Scientist: The target is ORF006 from Betabaculovirus, with this sequence: MSTIAEPSVALDCHEQEIWTRICEMFTYLSRVDDMDEEQWRMIKVLSDGFIALMETSNKSQVLNVLYDLLYKYVERSQNYNDII

The starting nanobody, numbered sequentially along its chain, is: QVQLVESGGGLVQAGGSLRLSCAVSGRTSSRYDVGWFRQAPGKEREFVAGIGRPDGDTYVADSAKGRFTISRDNAKNSVYLQMDSLKPEDTALYYCAAGNFFNRIWPYLPGAVAYWGQGTQVTVSS

Computed backbone of the complex, before any changes:
Amino acid sequence: MSTIAEPSVALDCHEQEIWTRICEMFTYLSRVDDMDEEQWRMIKVLSDGFIALMETSNKSQVLNVLYDLLYKYVERSQNYNDII
Amino acid sequence: QVQLVESGGGLVQAGGSLRLSCAVSGRTSSRYDVGWFRQAPGKEREFVAGIGRPDGDTYVADSAKGRFTISRDNAKNSVYLQMDSLKPEDTALYYCAAGNFFNRIWPYLPGAVAYWGQGTQVTVSS
């Protein structure tokens, strides 16, 4: 199964690396069992940002914001550092 | 850990109907988004439909929109795919899928599916 999606916009090399990490973070978060309700709701909202990037064109600044916000929730999990 | 067991596949004539079931077991299974993928011979596994938490949104792939309906019965810890107006093109092995969220991202990122069932065969004859 593919762990990296192909967005609708062209990405440069730096943007592609950030995009790859975003895909890996969503893949990781899908398997976290002990997420509380507020974390769940926030990450669900961030997934709307992912859909927007897949379905419409937006700029690299959106990629960085999405990455930073997702990383906060991934970083709280001890298992993420073992994977990355 | 979560286990997914599909049932309800079979042989049906074009224009007919089938209902697939996915029994979901394990801890906190009521929180998982659940969905269906299918894989025809020689093709990649593709998203069909997904449903969120008990109050959650449903999402159906364009190829199945208007013909397939996904629903959830929390009392039975089960998710159903009602398939109507079946076509020979719907012939495939149908897999139940689950993860903490993201059924809407599964069409773009199927690697985000955390758990898979073993599949149930659907065959639609012309």

Every structure and outcome here is predicted, and none is measured.

Consider N103V/G111A in the binder's CDR3. Does it raise, lower or preserve binding?

Colleague: It roughly preserves predicted binding, so the starting design remains the incumbent. Position 103 has no steady target contact with either side chain. A111 keeps glycine's backbone hydrogen bond with target S2 and rests against T3, but loses the bond to target R31.

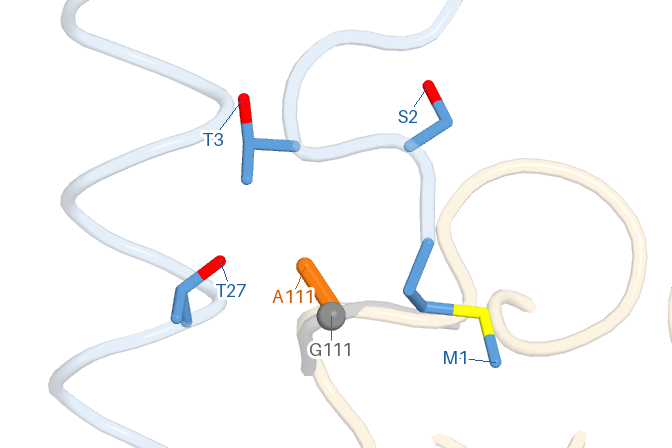
G111A near target M1, S2, T3 and T27, with the old residue gray, the new one orange and the target blue. Dashes in these pictures mark polar contacts in a single prediction; a bond that most other predictions lack is treated as absent in the text.

Scientist: Does D33T/F102L/G111N improve recognition of the target?

Colleague: No, predicted recognition worsens. Binder F102 lies against target F26, L29, S30, I43 and S47, whereas leucine reaches only S47, and neighboring F101 trades target M35 and W40 for F26. N111 bonds to the backbone of target T3 instead of S2, while binder position 33 stays out of steady contact. Lost packing may be responsible, though no substitution is isolated.

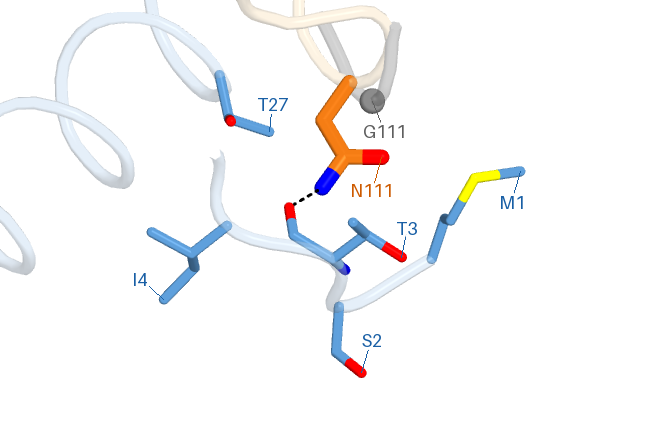
G111N beside target S2, T3, I4 and T27.

Scientist: What happens when the binder carries G99L/F101L?

Colleague: Binding is expected to deteriorate, and no reliable complex emerges. In the incumbent, F101 sits among target L29, M35, W40 and I43, and G99 grazes target S30. Leucine may fill that hydrophobic patch less well than a ring, or a side chain at 99 may distort the loop.

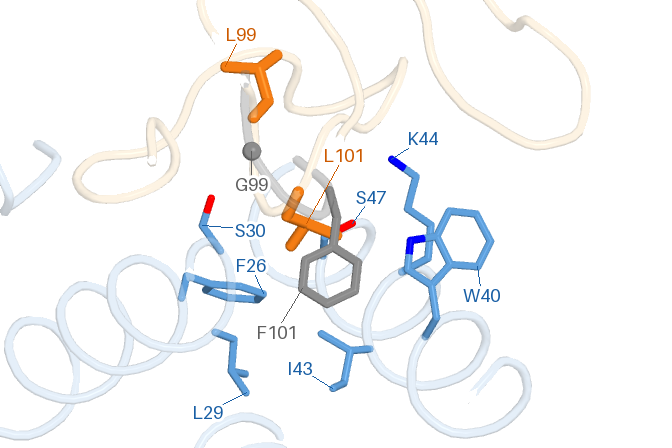
G99L/F101L overlaid on the earlier pose, near target L29, S30, W40 and I43.

Scientist: Consider L109F/Y115R. Does binding rise, fall or hold?

Colleague: It is predicted to hold about level, and the incumbent stays. Binder L109 touches target T3, I4, C23 and F50, but phenylalanine retains only C23. Position 115 makes no steady contact either way. New contacts elsewhere, with target K44 and D48, may offset the losses.

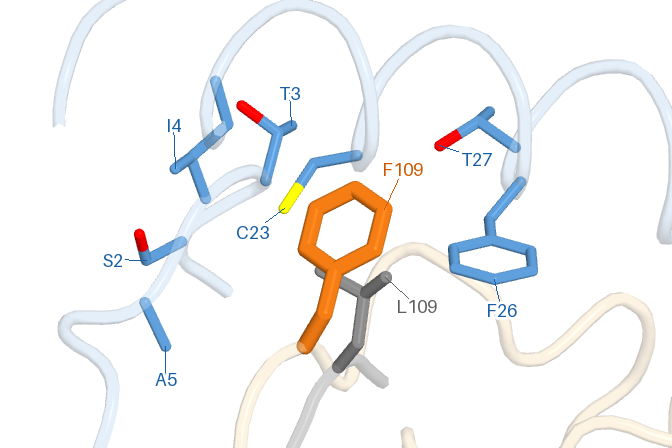
L109F among target T3, I4, C23 and F26.

Scientist: Does N100D/Y115Q give better recognition?

Colleague: No, modelled recognition is far worse, with no dependable pose. Binder N100 hydrogen-bonds to the backbone of target L29, S30 and V32, whereas Y115 has no steady partner. Aspartate's side chain cannot donate hydrogen bonds and would put negative charge near backbone carbonyls, making N100D the likelier cause.

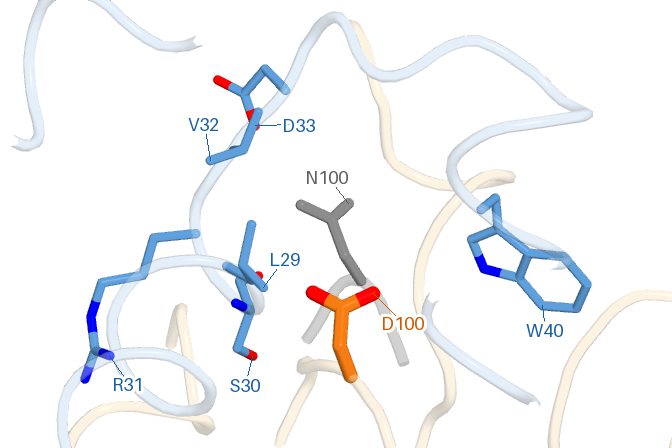
N100D overlaid on the earlier pose, beside target L29, S30, V32 and W40.

Scientist: How does binding respond to R53K/F102L?

Colleague: It deteriorates sharply in the prediction, and the binder cannot be placed confidently. R53, in CDR2, forms a salt bridge with target E37 and lies against W40. Lysine keeps the charge but lacks the flat guanidinium group that suits an aromatic neighbor. That may compound the loss of the binder's F102 ring.

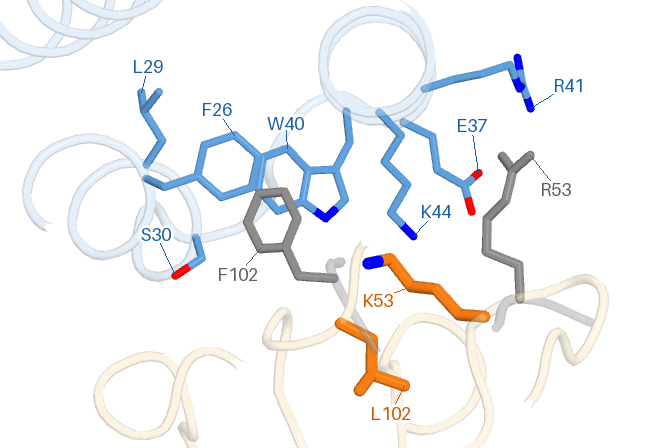
R53K/F102L with target F26, L29, E37 and W40.

Scientist: Take I105T/G111K/A112L. Is binding raised, lowered or preserved?

Colleague: Predicted binding is lowered, and the pose shifts. Binder I105 had nestled against target F26, F50 and I51, while the backbones of G111 and A112 bonded to target S2, R31 and S30. None of the replacements holds a steady contact, and the salt bridge to target E37 disappears. Polarity at 105 or bulk at the other positions could be displacing the loop.

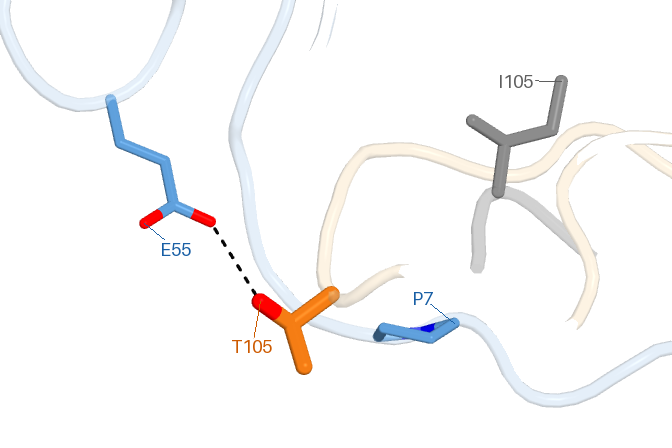
I105T near target P7 and E55, with the old binder overlaid on the new pose.

Scientist: Does P54S/F102N/G111A confer improved recognition?

Colleague: Yes, predicted recognition improves, and this variant becomes the incumbent. N102 gives up most of the ring's packing but hydrogen-bonds to target S47 and D48, a compensation that leucine's side chain could not offer. Binder S54 now brushes target W40, and A111 meets target T3. The new polar bonds are a plausible explanation, although the substitutions arrive together and CDR1 loses its bonds to target D33 and M35.

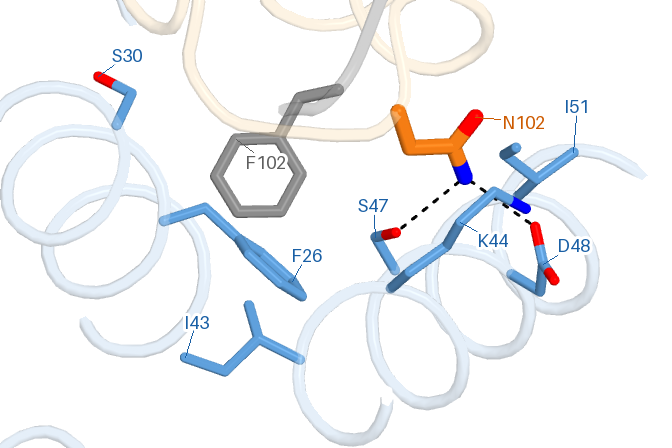
F102N beside target F26, K44, S47 and D48.

Scientist: What happens when that design also carries I105L/A114R?

Colleague: Binding is expected to improve, and both substitutions are carried forward. In this background, binder I105 touches target S47, F50 and I51; leucine exchanges S47 for F26, a more hydrophobic partner. Where A114 simply leaned on target R31, arginine also bonds to its backbone and forms a salt bridge with target D33. Either change could outweigh the lost hydrogen bond between binder Y108 and target E55.

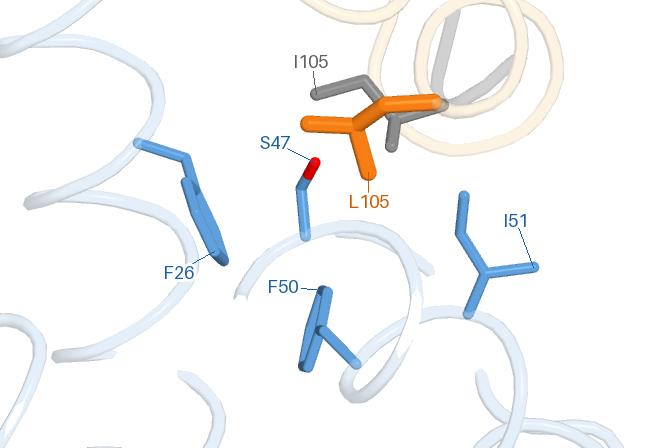
I105L with target F26, S47, F50 and I51.

Scientist: Consider F101K/P110G. Does it strengthen, weaken or preserve binding?

Colleague: It greatly weakens predicted binding, leaving no trustworthy pose. The incumbent's F101 is surrounded by target F26, L29, S30, W40, I43 and S47, and P110 rests on target M1 and S2. Burying lysine's charge in a largely hydrophobic site is probably costly, and glycine may loosen a loop that proline restrains.

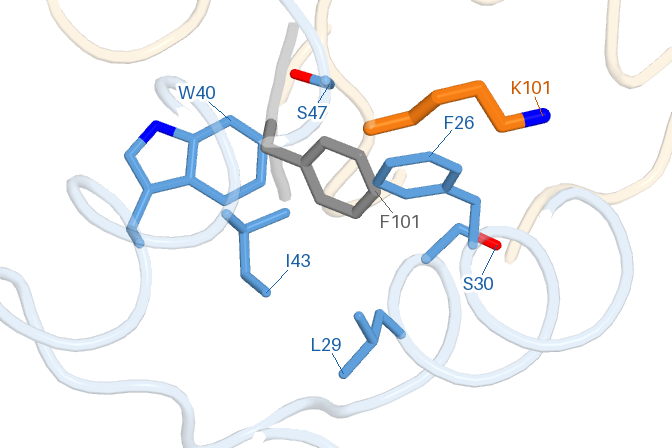
F101K among target F26, L29, W40 and I43.

Scientist: Is the target recognized better with G52T/R104D/P107Q?

Colleague: No, computed recognition worsens. Binder T52 just reaches target K44, position 104 grazes target I51 before and after, and 107 has no steady partner. Binder P110 slips off target S2, but these small changes do not really explain the result.

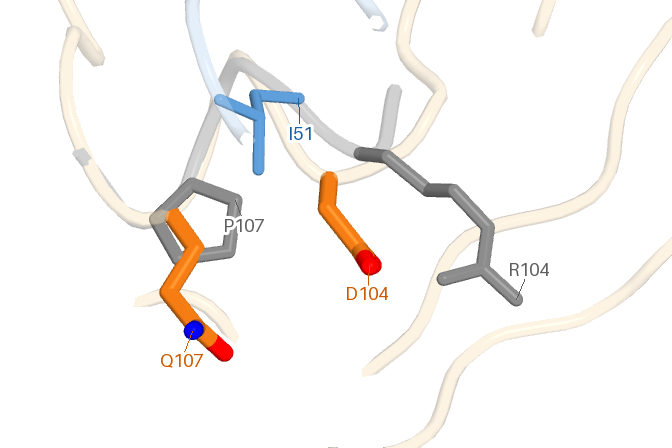
R104D/P107Q shown with target I51.

Scientist: What becomes of binding with A111S/R114V?

Colleague: It is predicted to deteriorate greatly. S111 keeps the backbone bond to target R31 but loses alanine's contacts with target S2 and T3. V114 only skims target S30, being too short and uncharged to replace arginine's links to target R31 and D33. The salt bridge from binder R53 to target E37 also goes, so the damage seems to spread.

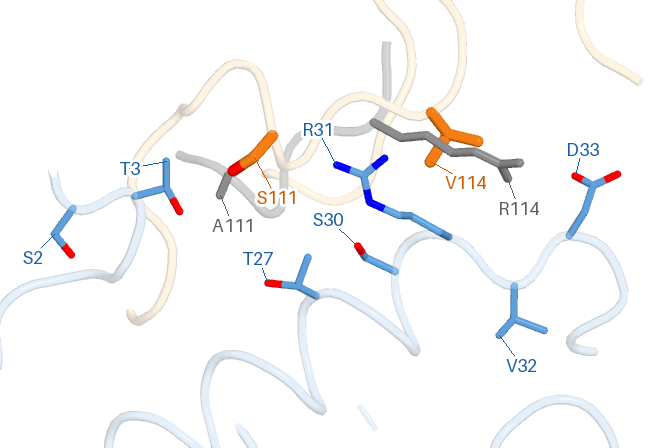
A111S/R114V near target S2, T3, R31 and D33.

Scientist: Consider P107Q/Y115H. Does binding go up, go down or stay level?

Colleague: It goes up in the prediction, making this the incumbent. Neither position contacts the target steadily before or after, so the contacts offer no explanation. P107Q also appeared alongside G52T/R104D, which suggests that it was not the sole cause of that decline.

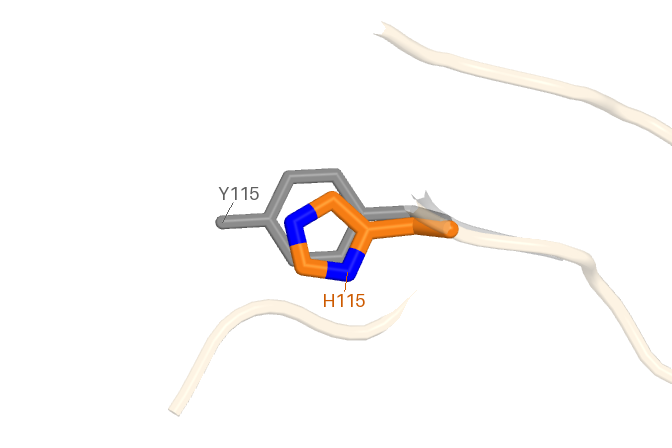
Y115H, with no target residue close enough to draw.

Scientist: Does R27A/A111Y improve recognition?

Colleague: No, predicted recognition becomes much worse. The incumbent's R27, in CDR1, has a salt bridge with target D33 that alanine cannot make. Y111 spreads over target M1, S2 and T3 but loses the backbone bond with S2. Either the missing charge or tyrosine's bulk could be responsible.

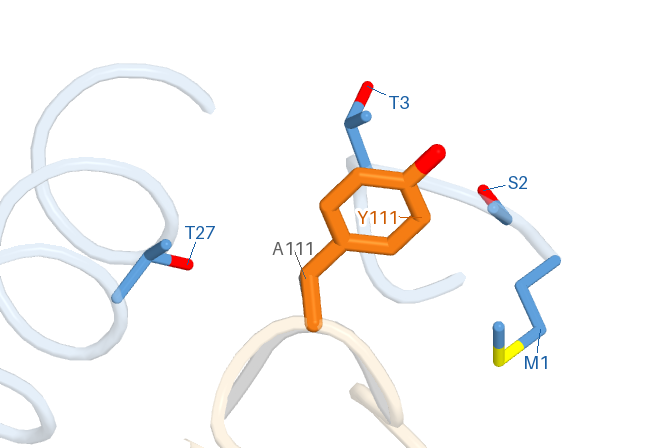
A111Y beside target M1, S2, T3 and T27.

Scientist: What happens to binding with L105G/R114Y?

Colleague: It is expected to fall steeply, and no convincing complex forms. Glycine removes the side chain that covered target F26, F50 and I51, while tyrosine cannot reproduce arginine's salt bridge with target D33. Both losses plausibly matter.

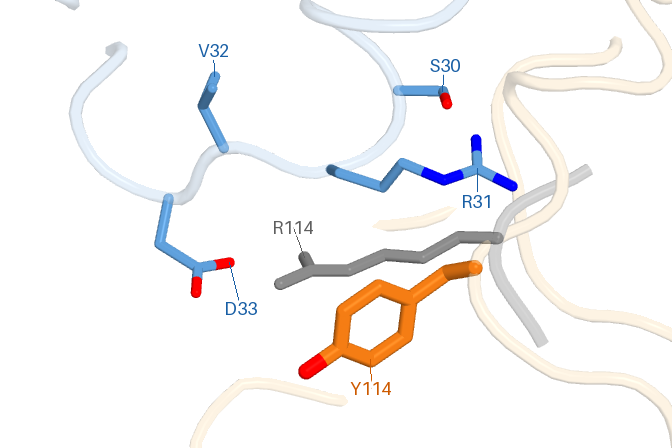
R114Y overlaid on the earlier pose, near target S30, R31, V32 and D33.

Scientist: Take Y32K/F101K/N102K. Does it raise, lower or preserve binding?

Colleague: It lowers predicted binding severely, and the pose is uncertain. Binder Y32 has no steady contact in the incumbent. F101K again offers a charge to the hydrophobic site, while N102K removes the amide that bonds to target S47 and D48. Both variants containing F101K fare very poorly, though neither tests it alone.

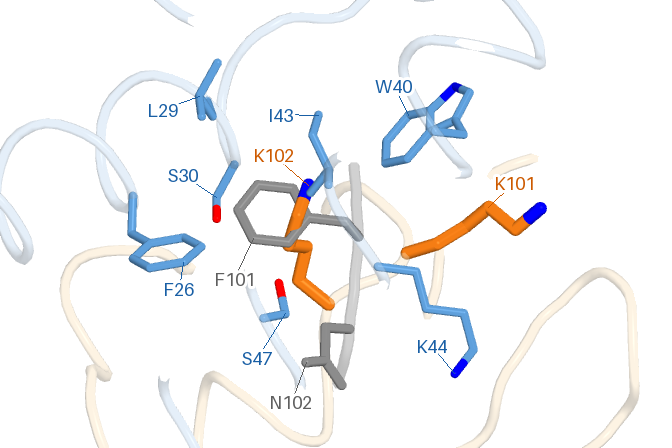
F101K/N102K with target F26, W40, I43, K44 and S47.

Scientist: Which design comes out best overall?

Colleague: The one carrying P54S/F102N/I105L/P107Q/G111A/A114R/Y115H. It is predicted to be far better than the start, with a confidently modelled interface.

Its sequence is: QVQLVESGGGLVQAGGSLRLSCAVSGRTSSRYDVGWFRQAPGKEREFVAGIGRSDGDTYVADSAKGRFTISRDNAKNSVYLQMDSLKPEDTALYYCAAGNFNNRLWQYLPAAVRHWGQGTQVTVSS

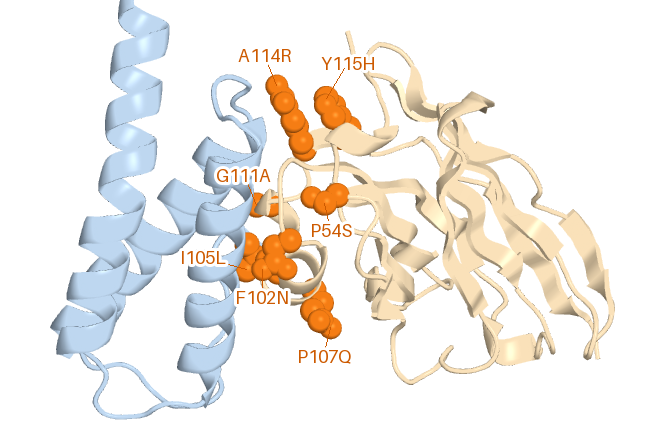
The final complex, with the target pale blue, the binder pale orange and side chains that differ from the start as orange spheres.

Scientist: So what does this target want from a binder?

Colleague: The predictions favor a CDR3 that combines hydrophobic packing with well-placed polar groups. That means an aromatic F101 against target F26, L29, W40 and I43, and an aliphatic L105 against target F26, F50 and I51, with binder Y108, L109 and P110 extending the packing. Neutral amides suit position 100, which bonds to the target's backbone, and 102, which bonds to target S47 and D48. A small residue such as alanine at 111 fits beside the target's N terminus. Arginines at 27 and 114 pair with target D33, and the one at 53 with target E37.

The predictions disfavor variants with charge at 100 or 101, leucine at 102, threonine or glycine at 105, polar or bulky residues at 111, or those arginines replaced. Because every variant combines substitutions, each preference at a single position remains an inference.